The target is Uncultured bacterium extrachromosomal DNA RGI00347.

Target sequence: MELSDVKDKQALSEQLERYSIIADQLADNIQDLGKLEIARDQIKDIETAKSMIYRASRTLSMVAEDLKED

Starting antibody Fv, with the heavy chain (HC) and light chain (LC) each numbered sequentially: VH: EVQLQQSGPGLVKPSQTLSLTCAISGDSISSSGVTWNWIRQSPSRGLEWLGRTYYKSSWKNDYAVSVKSRITINPDTSKNQFSLQLNSVTPEDTAVYYCARKVDDDDDDEDDDDFGVWGQGTMVTVSS VL: QAVVTQPASVSGSPGQSITISCTGTSSGEGRILYVSWYQQHPGKAPKLIIYEMDKVPSGISYRFSGSKSGNTASLTISGLQAEDEANYYCSSDTKKTSFGGGTKVTVL

Modelled complex:
């Protein structure tokens, strides 16, 4: 992504939605790592990080939606 | 404990306005990170979110596209309650109407999130 | 129409595990983002049983578990009991909420 390509609210919305999709996949992958037996002592912290990333993903999507409604 | 108590008529004639009220106890309608929602349920449409009101620097509303032209949701801070008005009703608006409290807080603590508290429901029939 | 899809019904015998799916799209209004699950017995309001994909609220049995992978969320009910017979709805949230069409669970 090049910042010069983000010229208006529609372009910003599209980029934020793309990052939302990427963050969602990252959270899915982190969740899967937390299921490993070797992660058992860290599972609370891994689940916390996963939850924060899911929430960030949702927030980016909401901002993207707000930008399209302006 | 947060509780929601609904009131309003259960029979409305076609073309009239459906009007319901949801009274809040155990929380303030102005609470940060909380939204106050109306949801309805019918056999043909299932659960359908209609809209919400909430306070974030000022009073805000969001409405479902399907009803946006006919719906108004208003807070009443002095009575700690919020209302639903749906104009120009038809028999397709026949449903059980629920108010619901949704927590949208960013804190990620142990409290329940999403639609954790619902009103008792009001069956509204639109018929002549 | 509901933006997310659920099977119309699922059945199981007491003691078994069942899984209910909730499927959306990879983009747009049907994205599976913040997923919650609700249980509804006849004549009652919906009751939250899972929020944020896999979290169980206070007072809800851990026999209920949730998961999400890509565009599909799942509710699993283990140790199926007669009182689990109800309708189950998923929801997906951004600024506006979308509910699935509901799944009737029958306990045989």
């Amino acid at each position: 992504m090049e910042l010069s390509d983000v010229k208006d609210k529609q372009a910003l919305s599209e980029q934020l939605e793309r990052y939302s999709i990427i963050a969602d996949q990252l959270a899915d992958n982190i969740q899967d790592l937390g299921k490993l037996e070797i992660a058992r002592d860290q599972i609370k912290d891994i689940e916390t990080a996963k939850s924060m990333i899911y929430r960030a993903s949702r927030t980016l999507s909401m901002v993207a939606e707000d930008l399209k409604e302006d | 404990e947060v509780q929601l108590q609904q009131s309003g008529p259960g029979l409305v004639k076609p073309s009239q306005t459906l009007s319901l009220t949801c009274a809040i106890s155990g929380d303030s309608i102005s609470s940060s990170g909380v939204t106050w929602n109306w949801i309805r349920q019918s056999p043909s449409r299932g659960l359908e979110w209609l809209g919400r009101t909430y306070y974030k620097s000022s009073w805000k509303n969001d409405y479902a596209v399907s009803v946006k032209s006919r719906i108004t949701i208003n807070p009443d801070t002095s009575k700690n309650q919020f209302s639903l008005q749906l104009n120009s009703v038809t028999p397709e608006d026949t449903a059980v109407y629920y108010c619901a409290r949704k927590v949208d807080d960013d804190d990620d603590d142990e409290d329940d999130d999403d639609f954790g508290v619902w009103g008792q429901g009001t069956m509204v029939t639109v018929s002549s | 129409q509901a933006v997310v899809t659920q099977p119309a019904s699922v059945s199981g015998s007491p003691g078994q595990s069942i899984t209910i799916s909730c499927t959306g799209t990879s983009s747009g209004e049907g994205r599976i983002l913040y997923v919650s699950w609700y249980q509804q017995h006849p004549g009652k309001a919906p009751k939250l049983i899972i929020y944020e994909m896999d979290k169980v609220p206070s007072g809800i049995s851990y026999r209920f578990s949730g998961s999400k992978s890509g565009n599909t969320a799942s509710l699993t009910i283990s140790g199926l009991q007669a009182e689990d017979e109800a309708n189950y709805y998923c929801s997906s949230d951004t600024k506006k909420t979308s509910f699935g069409g509901g799944t009737k669970v029958t306990v045989l």

All structures here are models, and every effect on binding is calculated rather than measured in an experiment.

Round 1 tries LC D93L, which is computed to be neutral. The CDR-L3 aspartate forms a salt bridge and a backbone hydrogen bond with target R58, whereas leucine only grazes it. HC D104 also loses its bridge to R58, but HC K102 no longer sits near that like charge, which may partly compensate. The starting design remains the baseline.

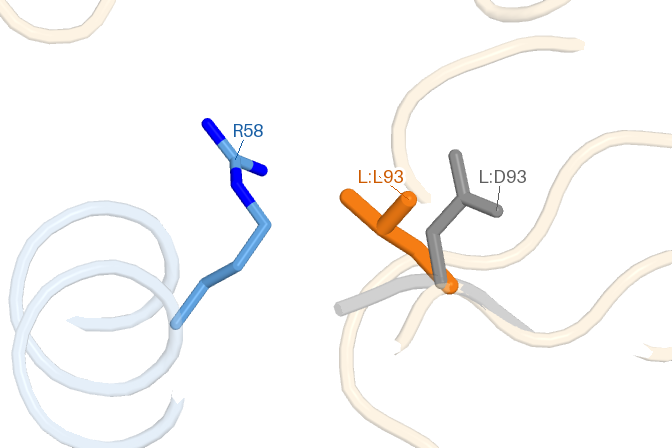
LC D93L beside target R58, with the old side chain in gray, the new one in orange and the target in blue. Here and below, any dashes link polar atoms that lie close in one sampled model; a bond that most other predictions lack is treated as absent in the text.

In round 2, LC V56R makes no appreciable difference to predicted binding. Neither valine nor arginine holds a steady target contact from this CDR-L2 position, so the added charge has no evident partner.

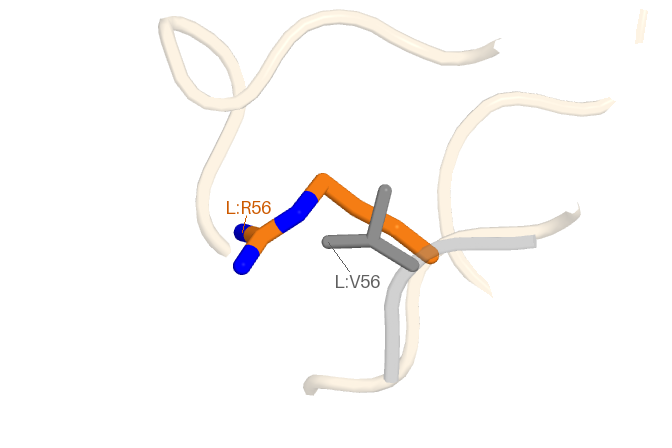
LC V56R, with no target residue near enough to draw.

Round 3 brings LC R31M, and it is computed to be unfavorable. In CDR-L1, the arginine makes a salt bridge with target E17, hydrogen-bonds to S20 and lies against S20 and I21. Methionine merely brushes target D24. It is long but has neither charge nor hydrogen-bond donors, which probably explains the decline despite new hydrogen bonds from CDR-L2.

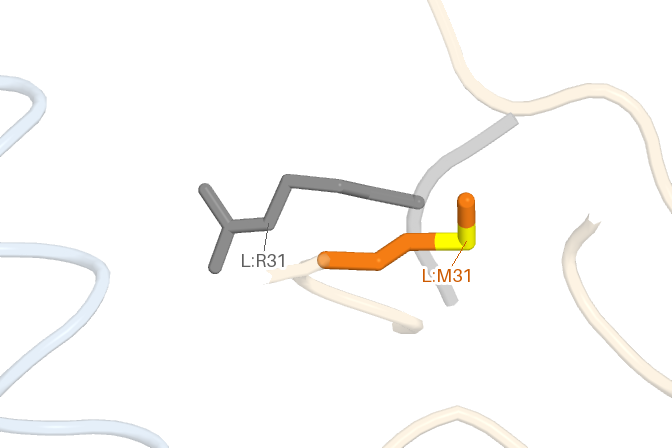
LC R31M, with the old binder overlaid on the new pose and no target residue near enough to draw.

HC D113E, in round 4, comes out neutral. This CDR-H3 aspartate is only in glancing contact with target R55, and the longer glutamate finds no lasting partner. The baseline stands.

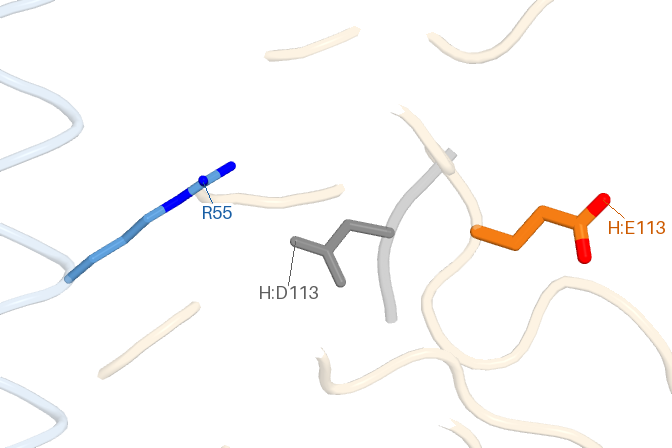
HC D113E near target R55.

Round 5 combines LC E29T with LC M53F, a pair computed to be favorable. In CDR-L1, threonine lightly touches target E17 where glutamate had no steady contact. In CDR-L2, phenylalanine takes over methionine's packing against target Y54. Meanwhile, LC R31 gains a hydrogen bond to target S57, and LC E52 gains one to target S51. Pairing aromatic rings could help, as could removing a negative charge near E17, but the effects cannot be separated. Both mutations enter the baseline.

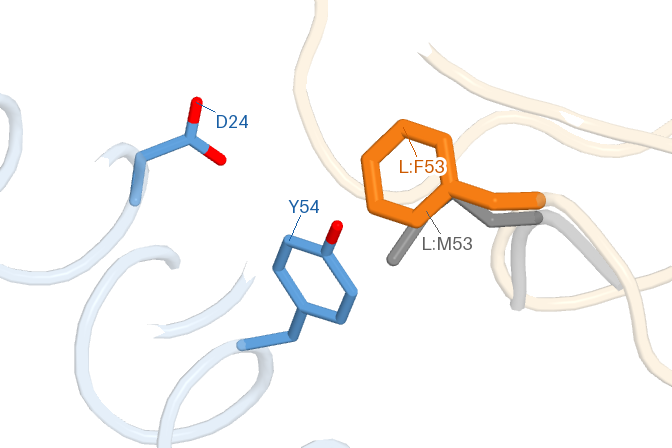
LC M53F with target D24 and Y54.

For round 6 the mutation is LC D54F, and predicted binding stays about level. The aspartate bridges to target K50 and hydrogen-bonds to Q31, but also sits near the like charge of E47. Phenylalanine instead rests against target Q31, K50 and Y54, while the binder's hydrogen bonds to target S51 disappear. This looks like an even trade of polar contacts for packing, and it is not kept.

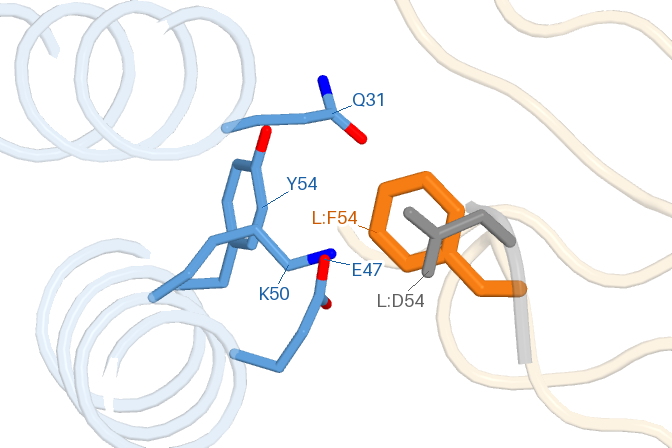
LC D54F among target Q31, E47, K50 and Y54.

Round 7 tests LC L33F, which is computed to be neutral. The CDR-L1 leucine skims target S20, S57 and S61, while the larger ring settles against R58 and S61. LC Y34 gains a hydrogen bond to target R55, but LC E52 and K55 lose theirs to target S51, perhaps cancelling the benefit. The baseline keeps leucine.

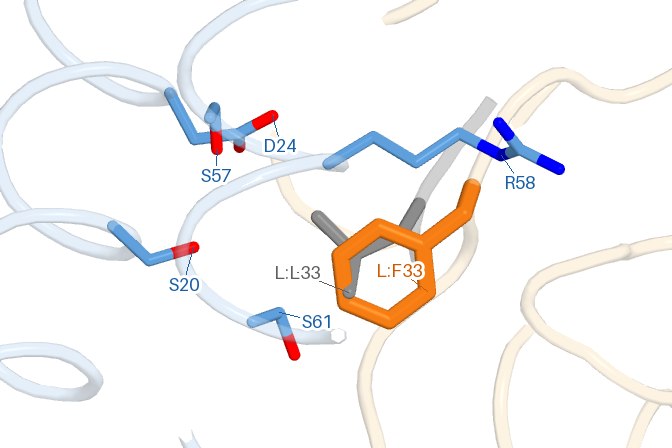
LC L33F with target S20, D24, S57, R58 and S61.

Together, HC D106Y and LC R31Y are computed to be strongly unfavorable in round 8. HC D106, in CDR-H3, exchanges a salt bridge with target R58 for tyrosine packing on T59. At LC 31, tyrosine still touches target I21 and hydrogen-bonds to E17, but the salt bridge and the hydrogen bonds to target S20 and S57 are gone. Both mutations remove a charge pairing, so either or both could account for the drop.

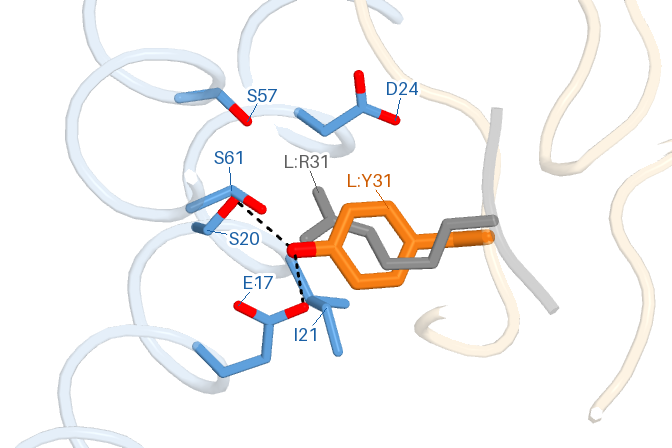
LC R31Y with target E17, S20, I21, D24, S57 and S61.

Round 9 pairs HC D106W with LC R31K, and the computed effect is unfavorable. Tryptophan gives up the bridge to target R58 without finding a stable contact. Lysine preserves the bridge to target E17 and a hydrogen bond to S20, but loses the bonds to S57 and the S20 backbone, along with the packing on S20 and I21. Its amine seems unable to cover what arginine's broad guanidinium group does, though the HC mutation may share the blame.

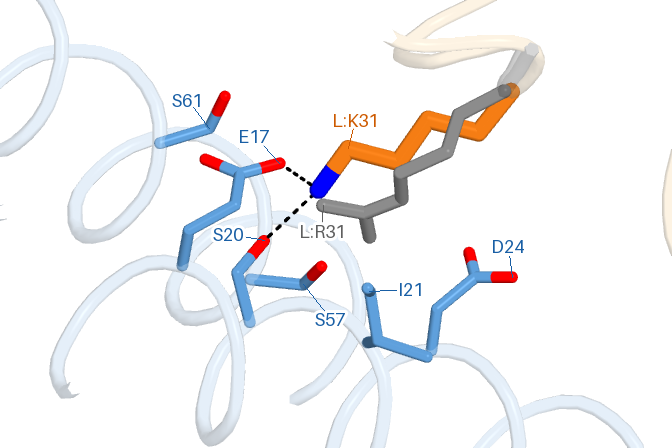
LC R31K with target E17, S20, I21, D24, S57 and S61.

With HC D112E in round 10, predicted binding is essentially unchanged. The CDR-H3 aspartate's salt bridge to target R55 vanishes, and glutamate makes no steady contact. Other acidic binder residues surround R55, so this bridge may be redundant.

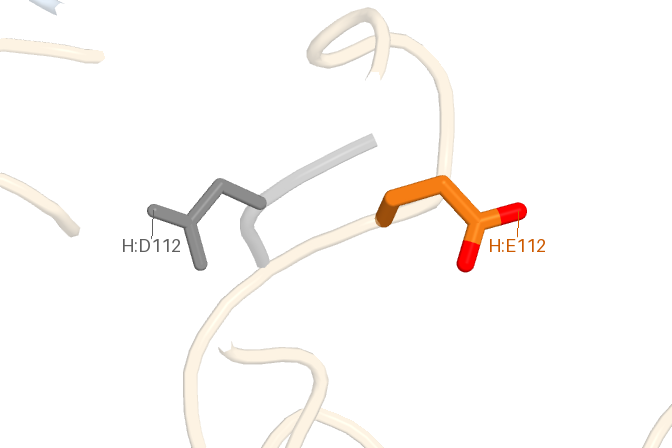
HC D112E, with the old binder overlaid on the new pose and no target residue near enough to draw.

In round 11, LC Y34L is computed to be favorable. The CDR-L1 tyrosine packs against target R58, while leucine reaches Y54 and R55 as well. Neighboring LC L33 now rests on R58 too. The smaller, branched side chain plausibly fits better between the target's tyrosine ring and the hydrocarbon stems of its arginines. Y34L joins the baseline.

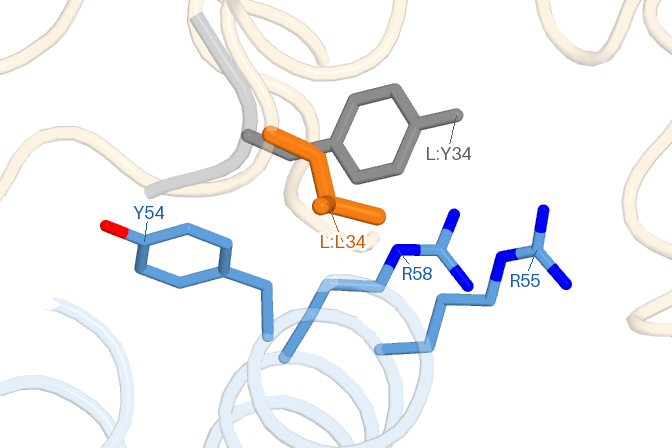
LC Y34L with target Y54, R55 and R58.

Round 12 makes HC D108W and HC D113Q, which together are computed to be neutral. In this baseline, both CDR-H3 aspartates form salt bridges with target R55. Tryptophan replaces its bridge with packing on R55, and glutamine stays in only faint contact. The ring may compensate, or these charges may be individually dispensable. Neither mutation is kept.

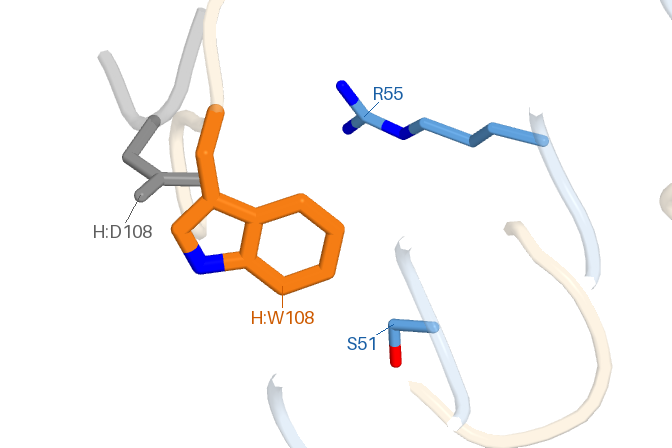
HC D108W with target S51 and R55.

LC R31K and LC T94E, combined in round 13, are computed to be unfavorable. Lysine again retains the bridge to target E17 and a hydrogen bond to S20, while shedding arginine's other hydrogen bonds and its packing. Position 94, in CDR-L3, has no steady target contact before or after. That makes R31K the likelier cause, although it is not tested alone.

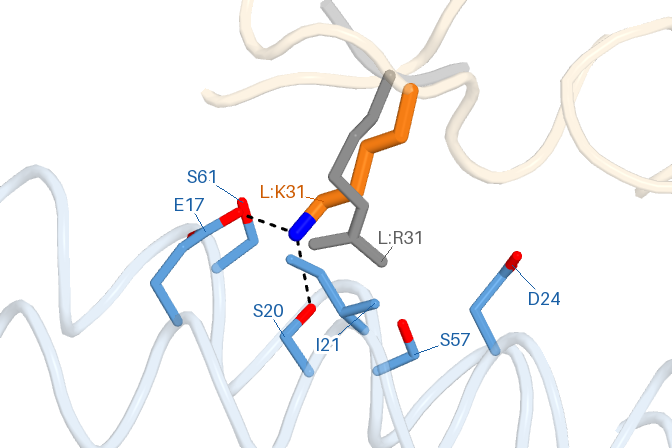
LC R31K near target E17, S20, I21, D24, S57 and S61.

Round 14 returns to LC L33F, now computed to be favorable. Leucine lies against target R58, and phenylalanine extends the packing to S61. HC D104 gains a salt bridge to target R55, and LC K55 is no longer close to that like charge. The only sequence difference from round 7 is Y34L, suggesting that the ring pays off beside a smaller neighbor. This time the hydrogen bonds to target S51 also survive. L33F is added to the baseline.

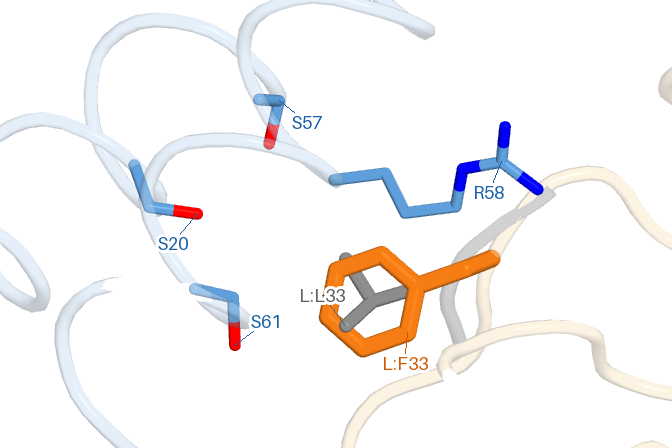
LC L33F with target S20, S57, R58 and S61.

HC T35S, in round 15, has a neutral computed effect. It trims a methyl group in CDR-H1, where neither residue is in steady contact with the target.

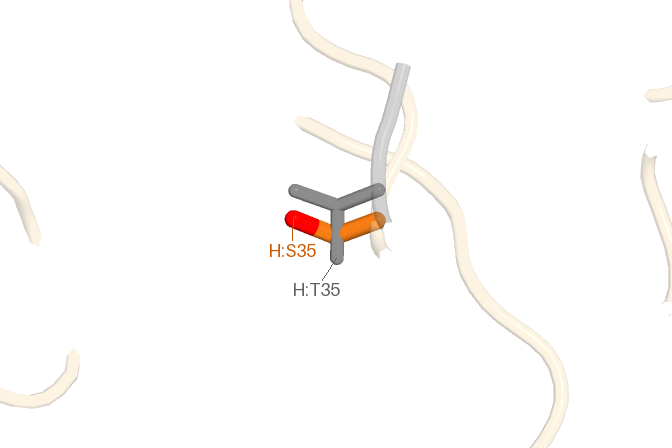
HC T35S, with no target residue near enough to draw.

Round 16 revisits LC D93L, and it is again computed to be neutral. Leucine swaps the salt bridge with target R58 for packing and a backbone hydrogen bond. HC D104 loses its bridges to target R55 and R58, while HC K102 is no longer near R58's positive charge. The gains and losses appear to balance, and aspartate stays.

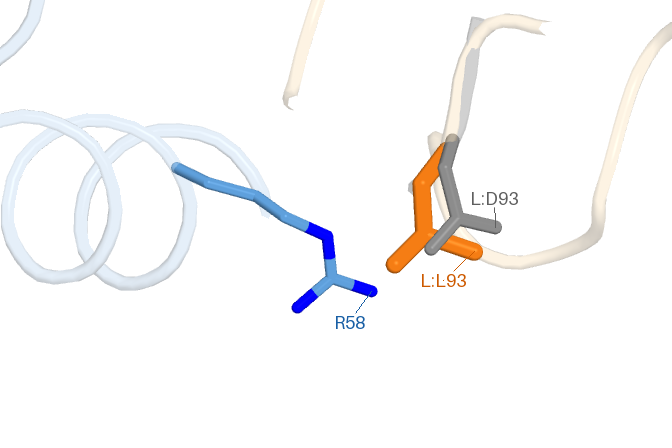
LC D93L beside target R58.

The best design overall is the round 14 baseline, carrying LC E29T, L33F, Y34L and M53F. It has a confidently modelled interface and is predicted to bind far better than the start.

Its sequence: VH: EVQLQQSGPGLVKPSQTLSLTCAISGDSISSSGVTWNWIRQSPSRGLEWLGRTYYKSSWKNDYAVSVKSRITINPDTSKNQFSLQLNSVTPEDTAVYYCARKVDDDDDDEDDDDFGVWGQGTMVTVSS VL: QAVVTQPASVSGSPGQSITISCTGTSSGTGRIFLVSWYQQHPGKAPKLIIYEFDKVPSGISYRFSGSKSGNTASLTISGLQAEDEANYYCSSDTKKTSFGGGTKVTVL

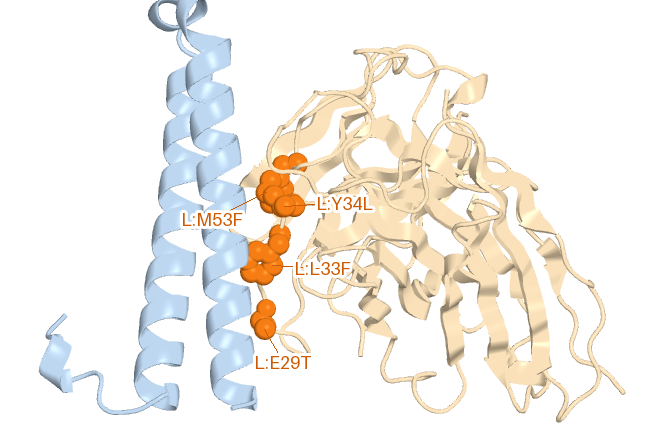
The final complex, with the target in pale blue, the binder in pale orange and the mutated side chains as orange spheres.

On this helical surface, the predictions favor hydrophobic packing framed by complementary charges. Target Y54, R55, R58 and S61 are best served here by leucine at LC 34 next to phenylalanine at LC 33. Phenylalanine at LC 53 also suits target Y54, though it was only tested alongside E29T.

The clearest preference is for arginine at LC 31, spanning target E17, S20, I21 and S57. Every design that replaces it fares worse, including those with lysine.

Around that core, acidic HC D104, D106 and D113 and LC E52 and D93 meet the target's R55 and R58. LC D54 pairs with target K50. LC K68 faces target D24 and D28, and LC K95 faces D66 and E69, though neither lysine was mutated. Several acidic positions tolerate substitution, so not every salt bridge appears essential.

The predictions argue against giving up LC R31 and suggest caution with aromatics at HC 106, which appear only in unfavorable pairs. They show no benefit from the mutations at LC 56 and HC 35, which lack steady contact with the target.